Researcher: The target is a DUF3617 domain-containing protein from Pseudoalteromonas: MRNSVLALLFMGVPGLAMSSTNYIVTVSVKDAVSDRQFPSFVLQSLDQVNTVRSGDCKYTGLLSRQSEQVLVLHGKMSCIYEQGSSHMDMPEFSISDEGGSGSIEMGEEGTDMWKYSVDVKVQDL

The starting nanobody, numbered sequentially like the target, is: DVQLVESGGGLVQAGGSLRLSCAASGFTFSDYAMYWGRQAPGKGREWVSGIIWDSRMRAYASSVKGRFTISRDNAKNTLYLQMNNLKPEDTALYYCVKSDSSTKIGLFDDDDDDYWGQGTQVTVSS

Predicted structure:
Amino acid sequence: MRNSVLALLFMGVPGLAMSSTNYIVTVSVKDAVSDRQFPSFVLQSLDQVNTVRSGDCKYTGLLSRQSEQVLVLHGKMSCIYEQGSSHMDMPEFSISDEGGSGSIEMGEEGTDMWKYSVDVKVQDL
Amino acid sequence: DVQLVESGGGLVQAGGSLRLSCAASGFTFSDYAMYWGRQAPGKGREWVSGIIWDSRMRAYASSVKGRFTISRDNAKNTLYLQMNNLKPEDTALYYCVKSDSSTKIGLFDDDDDDYWGQGTQVTVSS
Repeated sequence: MRNSVLALLFMGVPGLAMSSTNYIVTVSVKDAVSDRQFPSFVLQSLDQVNTVRSGDCKYTGLLSRQSEQVLVLHGKMSCIYEQGSSHMDMPEFSISDEGGSGSIEMGEEGTDMWKYSVDVKVQDL
Repeated sequence: DVQLVESGGGLVQAGGSLRLSCAASGFTFSDYAMYWGRQAPGKGREWVSGIIWDSRMRAYASSVKGRFTISRDNAKNTLYLQMNNLKPEDTALYYCVKSDSSTKIGLFDDDDDDYWGQGTQVTVSS
């Protein structure tokens, strides 16, 4: 990344150049046999990959900008069990750049039920 | 009573676009999450996309991400689905669905207090 050009621009506007934004992401995945509450992770910039763990599972999240006012959360979960492993690409969440929370519950008759919950808080420092 | 009336379906060639609308009545639209489901012939219902009550969070199935955009207009009690770059596998009956909460945006089969519209047919020819 070219840092020298951006540094000159920020030094010219001291009050604006001091603002920064944290994104606090919290996810959970619940199914019939488990309720996985992952630790929150804090992103100090977009396009950062972060991985958190709950029990035998890990969740990998990437928060990126889709447009001026819209962020997108890309998530993957993988679990390692005694008799195998699982991998799931989570549904994509488009989120206001002001943050938000939501969940998706899925299942078919006579099959596993699962719930994916996402919370994104945006903090200006 | 809750009423959900879908429209905007039709026949379109692959690569084309359609915009679905869902007119809602009989409840306070701005209190509830909404979503779209679809059902292709001979298949089960598939979740497509959902949006929470204030539009701050939206989600898409992996099969439609980057092509479909969900939106809502709470002043008009209307849910929308913009469908671009349509494929033959998008052929289905598309349903507007009222969630039982402000933030649940997905399909739930076992304990479904969600309310479903009649559907609008989308047919994509190759």

Modeller: Every structure and binding effect here is a computational prediction, not a measurement.

Researcher: Say whether the binder substitutions R56M and L107H raise binding.

Modeller: They don't; predicted binding falls. R56, in CDR2, forms a salt bridge with target E98 and a backbone hydrogen bond with target S96. L107, in CDR3, bonds through its backbone to target E105. The mutant has no reliable pose, so the cause is unclear.

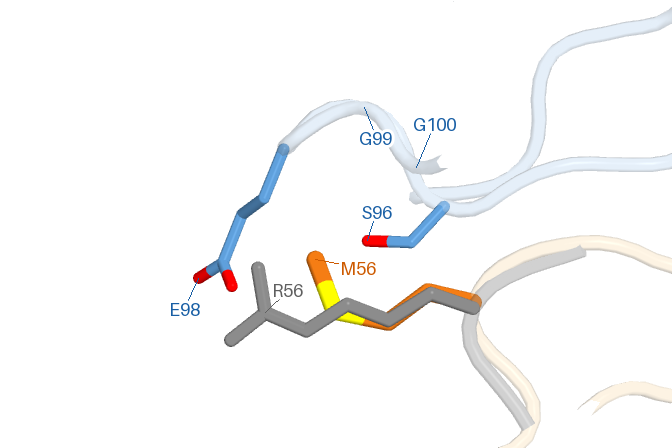
R56M near target S96 and E98, with the old side chain gray, the new one orange and target residues blue. Here and below, any dashes link polar atoms that lie close in one sampled model; only those that persist from model to model count as bonds in the text.

Researcher: Do I105T and L107F, both in CDR3, improve complementarity?

Modeller: No, modelled binding worsens. Binder I105 rests against target F93 and makes a backbone bond to target S103. Smaller, more polar threonine may suit that aromatic neighbour less, but the mutant cannot be placed confidently and either substitution could be responsible.

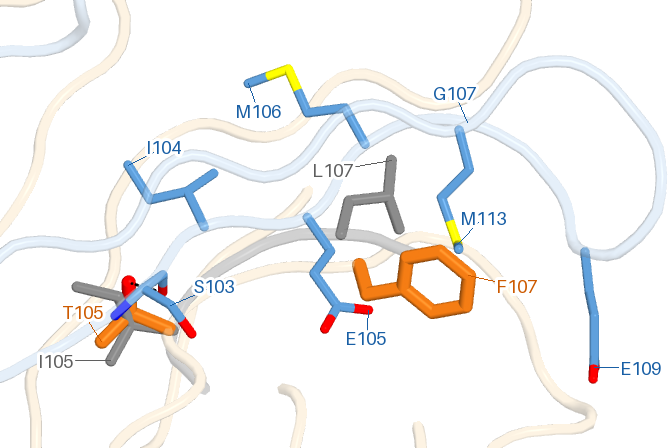
I105T and L107F near target S103, I104 and E105.

Researcher: Evaluate I52V, in CDR2, with L107S against the starting design.

Modeller: This mutant probably outperforms it by a wide margin and becomes the best design so far. Binder I52 lies against target S101, whereas valine only grazes S101 and G102. Serine 107 merely brushes target E105, without leucine's backbone bond. Binder Y60 also loses its bond to target E92, and binder D109 nears the like-charged target E105. These contacts don't explain the gain.

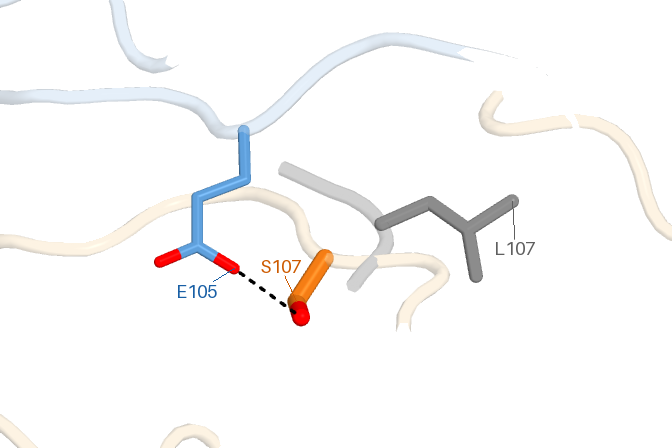
L107S beside target E105.

Researcher: Would T103L with S107N, both in CDR3, be a step backward?

Modeller: Yes, predicted binding worsens sharply. Binder T103 sits against target S101 and pairs its backbone with target S103, while S107 has little contact. Threonine favors extended backbones and may fit this strand better than leucine, but no dependable pose emerges to check that.

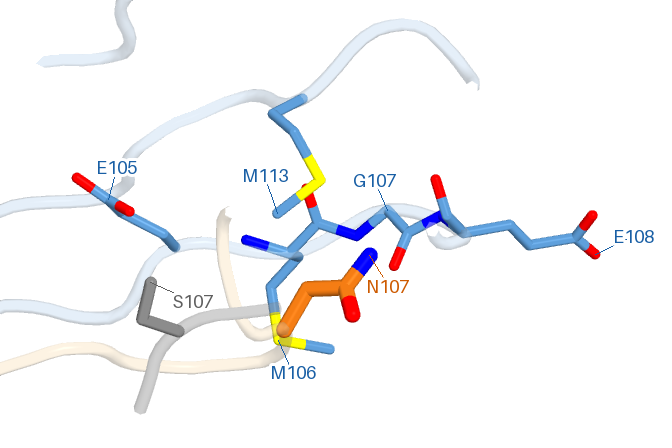
S107N, laid onto the earlier design's pose, near target E105 and M106.

Researcher: Say whether A59I in CDR2, with D109S in CDR3, raises binding.

Modeller: It doesn't; computed binding is about flat. Isoleucine extends alanine's contact with target F93 to P91, E92 and I104. Serine stays against target M113 and removes the like charge near target E105. Both look helpful, though binder K65 loses touch with target E92, and the pair is not kept.

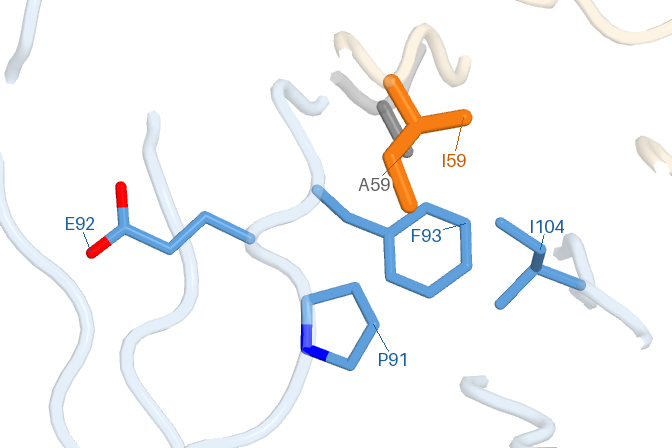
A59I among target P91, E92, F93 and I104.

Researcher: Does R58T in CDR2, with F108Y in CDR3, improve complementarity?

Modeller: Yes, predicted binding improves, making this the best design so far. Threonine keeps arginine's backbone bond to target S94. Where phenylalanine only skims target E105 and G107, tyrosine makes a backbone bond to E105 and leans on target M106. Binder D109 also leaves that glutamate's vicinity. CDR3 may be better seated, though neither substitution can take sole credit.

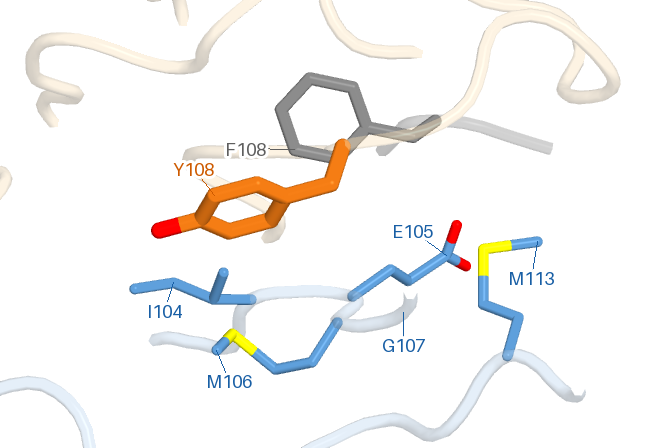
F108Y beside target E105, M106 and G107.

Researcher: Evaluate R56L with D112E, in CDR3, against the best design so far.

Modeller: It probably underperforms. Leucine keeps the backbone bond to target S96 but gives up the salt bridge to target E98 and contact with G100. Binder Y108 loses its backbone bond too. Residue 112 has no lasting target contact either way, so R56L is the likelier cause.

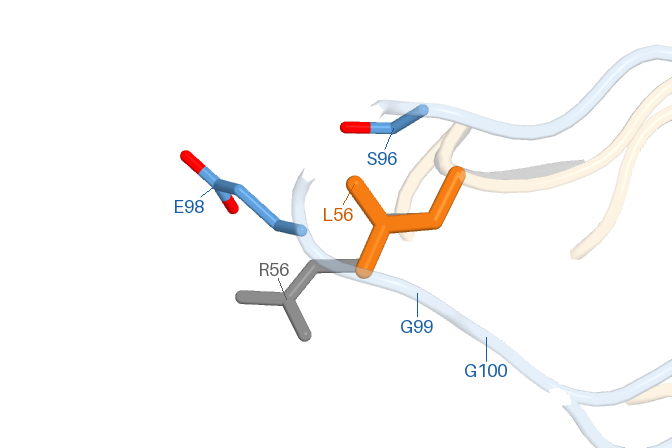
R56L near target S96, E98 and G100.

Researcher: Would K104T with I105N, both in CDR3, be a step backward?

Modeller: Yes, a large one in the predictions. Threonine trades lysine's salt bridge to target E105 for a hydrogen bond to target S103. Asparagine keeps the backbone bond to S103 but loses isoleucine's packing against target F93 and I104. Polar bonds apparently cannot replace the charge pair and hydrophobic contact together.

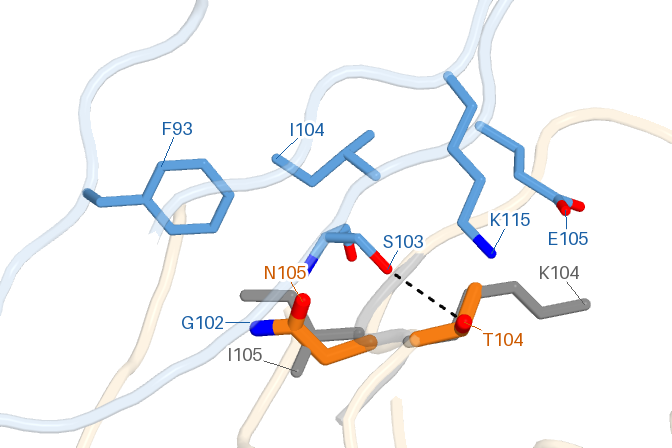
K104T and I105N near target F93, S103, I104 and E105.

Researcher: Say whether R56E with D109Y raises binding.

Modeller: It doesn't; modelled binding drops. Glutamate adds a hydrogen bond to target S96 but puts a negative charge beside target E98, plausibly turning attraction into repulsion. Tyrosine 109 simply rests on target M113, as aspartate does.

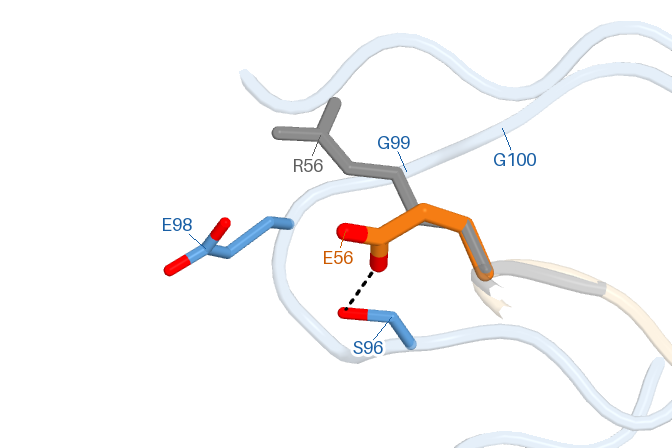
R56E near target S96 and E98.

Researcher: Do I105D and G106K, in CDR3, improve complementarity?

Modeller: No, predicted binding is much worse. Aspartate brings charge to the position facing hydrophobic target F93 and I104. Lysine adds bulk where binder G106 bonds through its backbone to target E105. Either could disrupt the strand pairing, but that is inference, since the mutant's pose is uncertain.

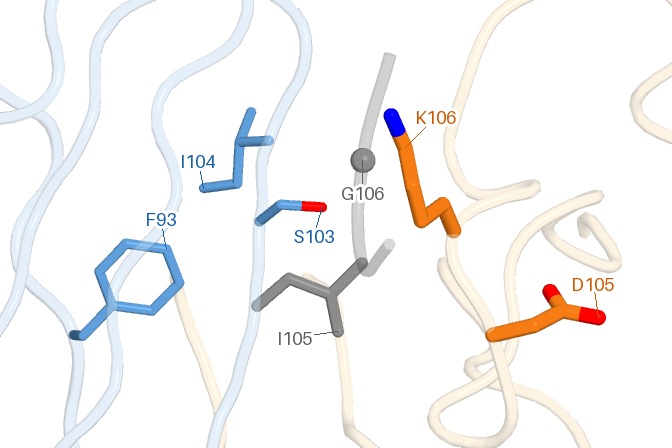
I105D and G106K, laid onto the earlier design's pose, near target F93, S103 and I104.

Researcher: Evaluate R56Y with A59G against the best design so far.

Modeller: It probably falls far short. Tyrosine bonds to the backbone of target S101 but forfeits the salt bridge to E98. Glycine, lacking alanine's methyl group, hardly reaches target F93. Binder M57 and T103 also lose some packing, which new framework contacts from binder W47 and Y60 apparently fail to offset.

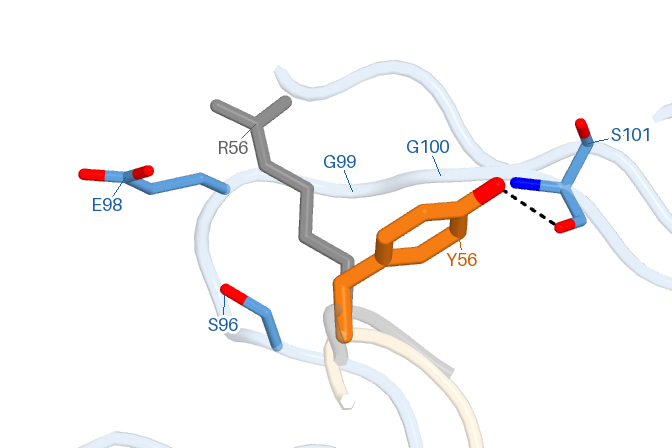
R56Y near target E98, G100 and S101.

Researcher: Would R56F with Y108D be a step backward?

Modeller: Yes, computed binding worsens greatly. Phenylalanine touches target E98 but cannot pair with its charge. Aspartate stays against target M106 and swaps the backbone bond with target E105 for a hydrogen bond to the backbone of target G107. Extra negative charge may be unwelcome on this acidic stretch, though the two effects cannot be separated.

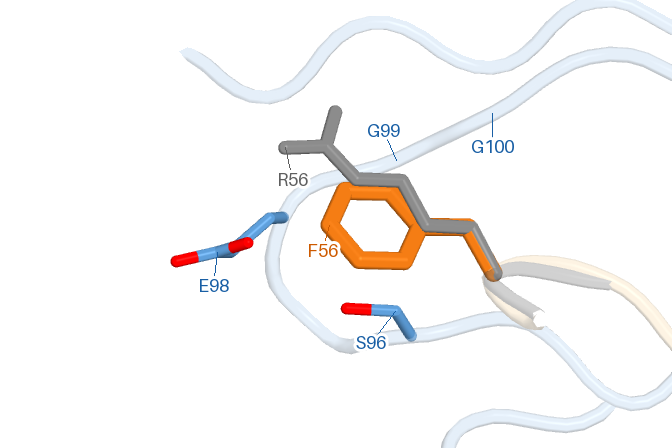
R56F near target S96 and E98.

Researcher: Say whether Y108G with D112G raises binding.

Modeller: It doesn't; predicted binding is roughly unchanged, so neither is kept. Glycine 108 loses tyrosine's backbone bond and packing, only brushing target E105, G107 and M113. Residue 112 still makes no stable contact. The ring seems dispensable, unless removing the charge at 112 compensates.

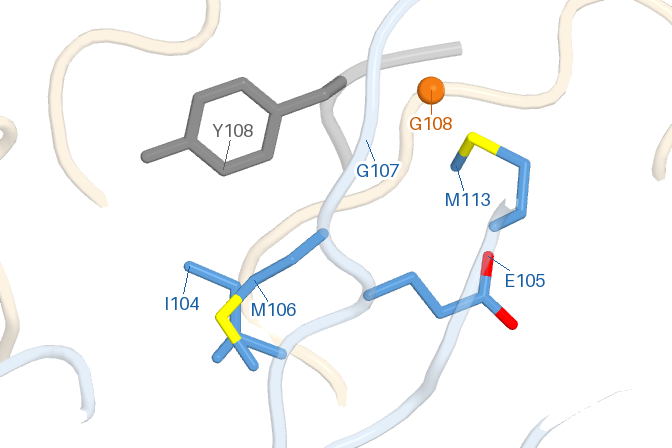
Y108G near target E105, G107 and M113.

Researcher: Does R56T with T58H improve complementarity?

Modeller: No, modelled binding is about the same, and the pair is set aside. The backbone bonds to target S96 and S94 survive. Threonine loses the salt bridge to E98, and binder Y108 its backbone bond, while histidine adds packing on S94. That packing may compensate, or the salt bridge may not be essential.

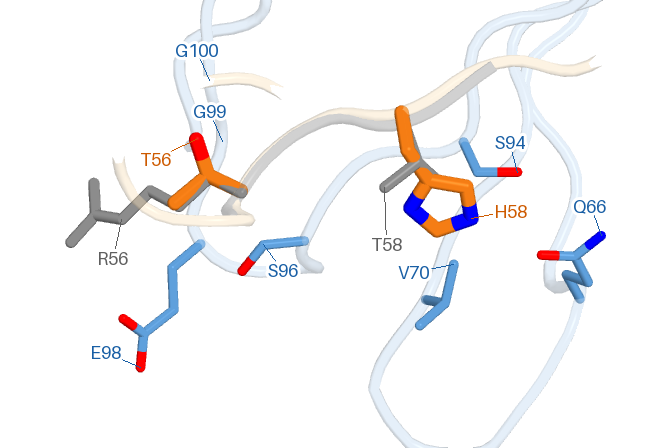
R56T and T58H near target S94, S96 and E98.

Researcher: Evaluate R56L with K104Q against the best design so far.

Modeller: It probably does worse. The salt bridges to target E98 and E105 disappear, as does binder Y108's backbone bond. Glutamine bonds to target K115 instead, and binder S107 to target E105, apparently without making up the loss.

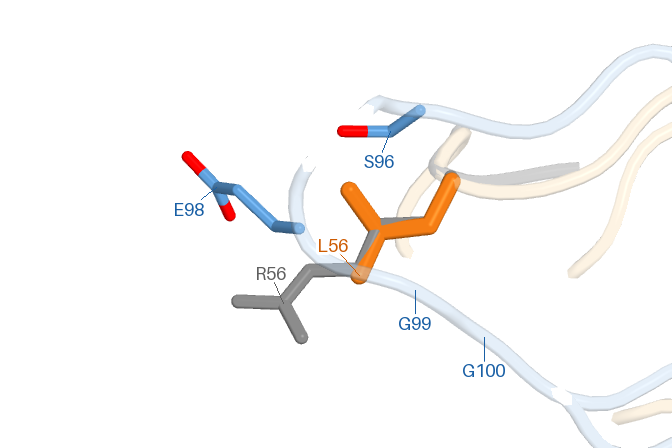
R56L near target S96, E98 and G99.

Researcher: Would D110G with D112P, both in CDR3, be a step backward?

Modeller: No, a predicted step forward, and both are kept. Neither aspartate holds a target contact; glycine just grazes target E109 and proline makes no steady contact. Nearby, binder S107 gains a hydrogen bond to target E105, while binder Y108 leaves target E105 and M106 for E109 and M113. Less negative charge or a reshaped loop could explain the gain.

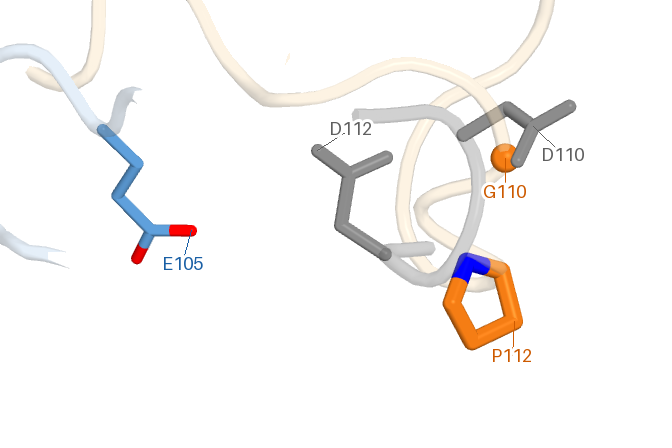
D110G and D112P with target E105.

Researcher: Which design is best overall?

Modeller: The one carrying I52V, R58T, L107S, F108Y, D110G and D112P. It has a confidently modelled interface and is predicted to bind far better than the start. Its sequence is: DVQLVESGGGLVQAGGSLRLSCAASGFTFSDYAMYWGRQAPGKGREWVSGIVWDSRMTAYASSVKGRFTISRDNAKNTLYLQMNNLKPEDTALYYCVKSDSSTKIGSYDGDPDDYWGQGTQVTVSS

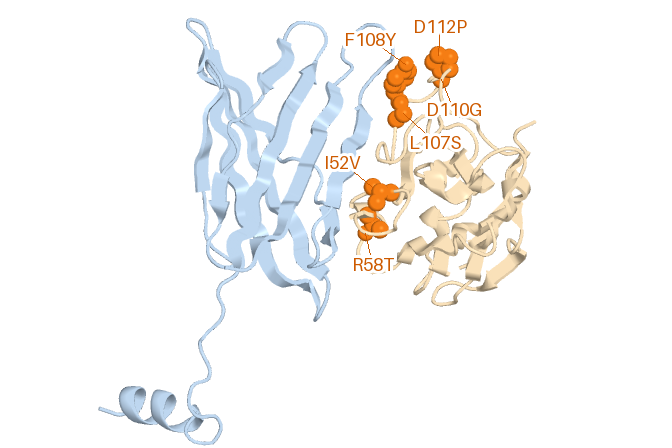
The final complex, with the target pale blue, the binder pale orange and side chains that differ from the start as orange spheres.

Researcher: What does this target want from a binder?

Modeller: The predictions favor backbone pairing along its strands: binder 56 and 58 with target S96 and S94, and binder 103, 105 and 106 with target S103 and E105. Hydrophobic binder M57, A59 and I105 gather around target F93, while framework W47 covers target I104 and framework K65 pairs with target E92. Every mutant that makes 105 more polar fares worse, and those replacing T103 or G106 fare much worse, though always alongside another substitution.

Arginine at 56 and lysine at 104 are the safer choices beside target E98 and E105, although their salt bridges are absent from the final model and threonine at 56 is tolerated with H58. The best design also has the smaller valine at 52, a small polar serine at 107 and tyrosine at 108, where glycine is tolerated alongside G112.

The predictions argue against aromatic residues or leucine at 56 and against added acidic residues facing this glutamate-rich surface. They favor trimming CDR3's run of aspartates at 110 and 112 together, even though neither holds the target directly.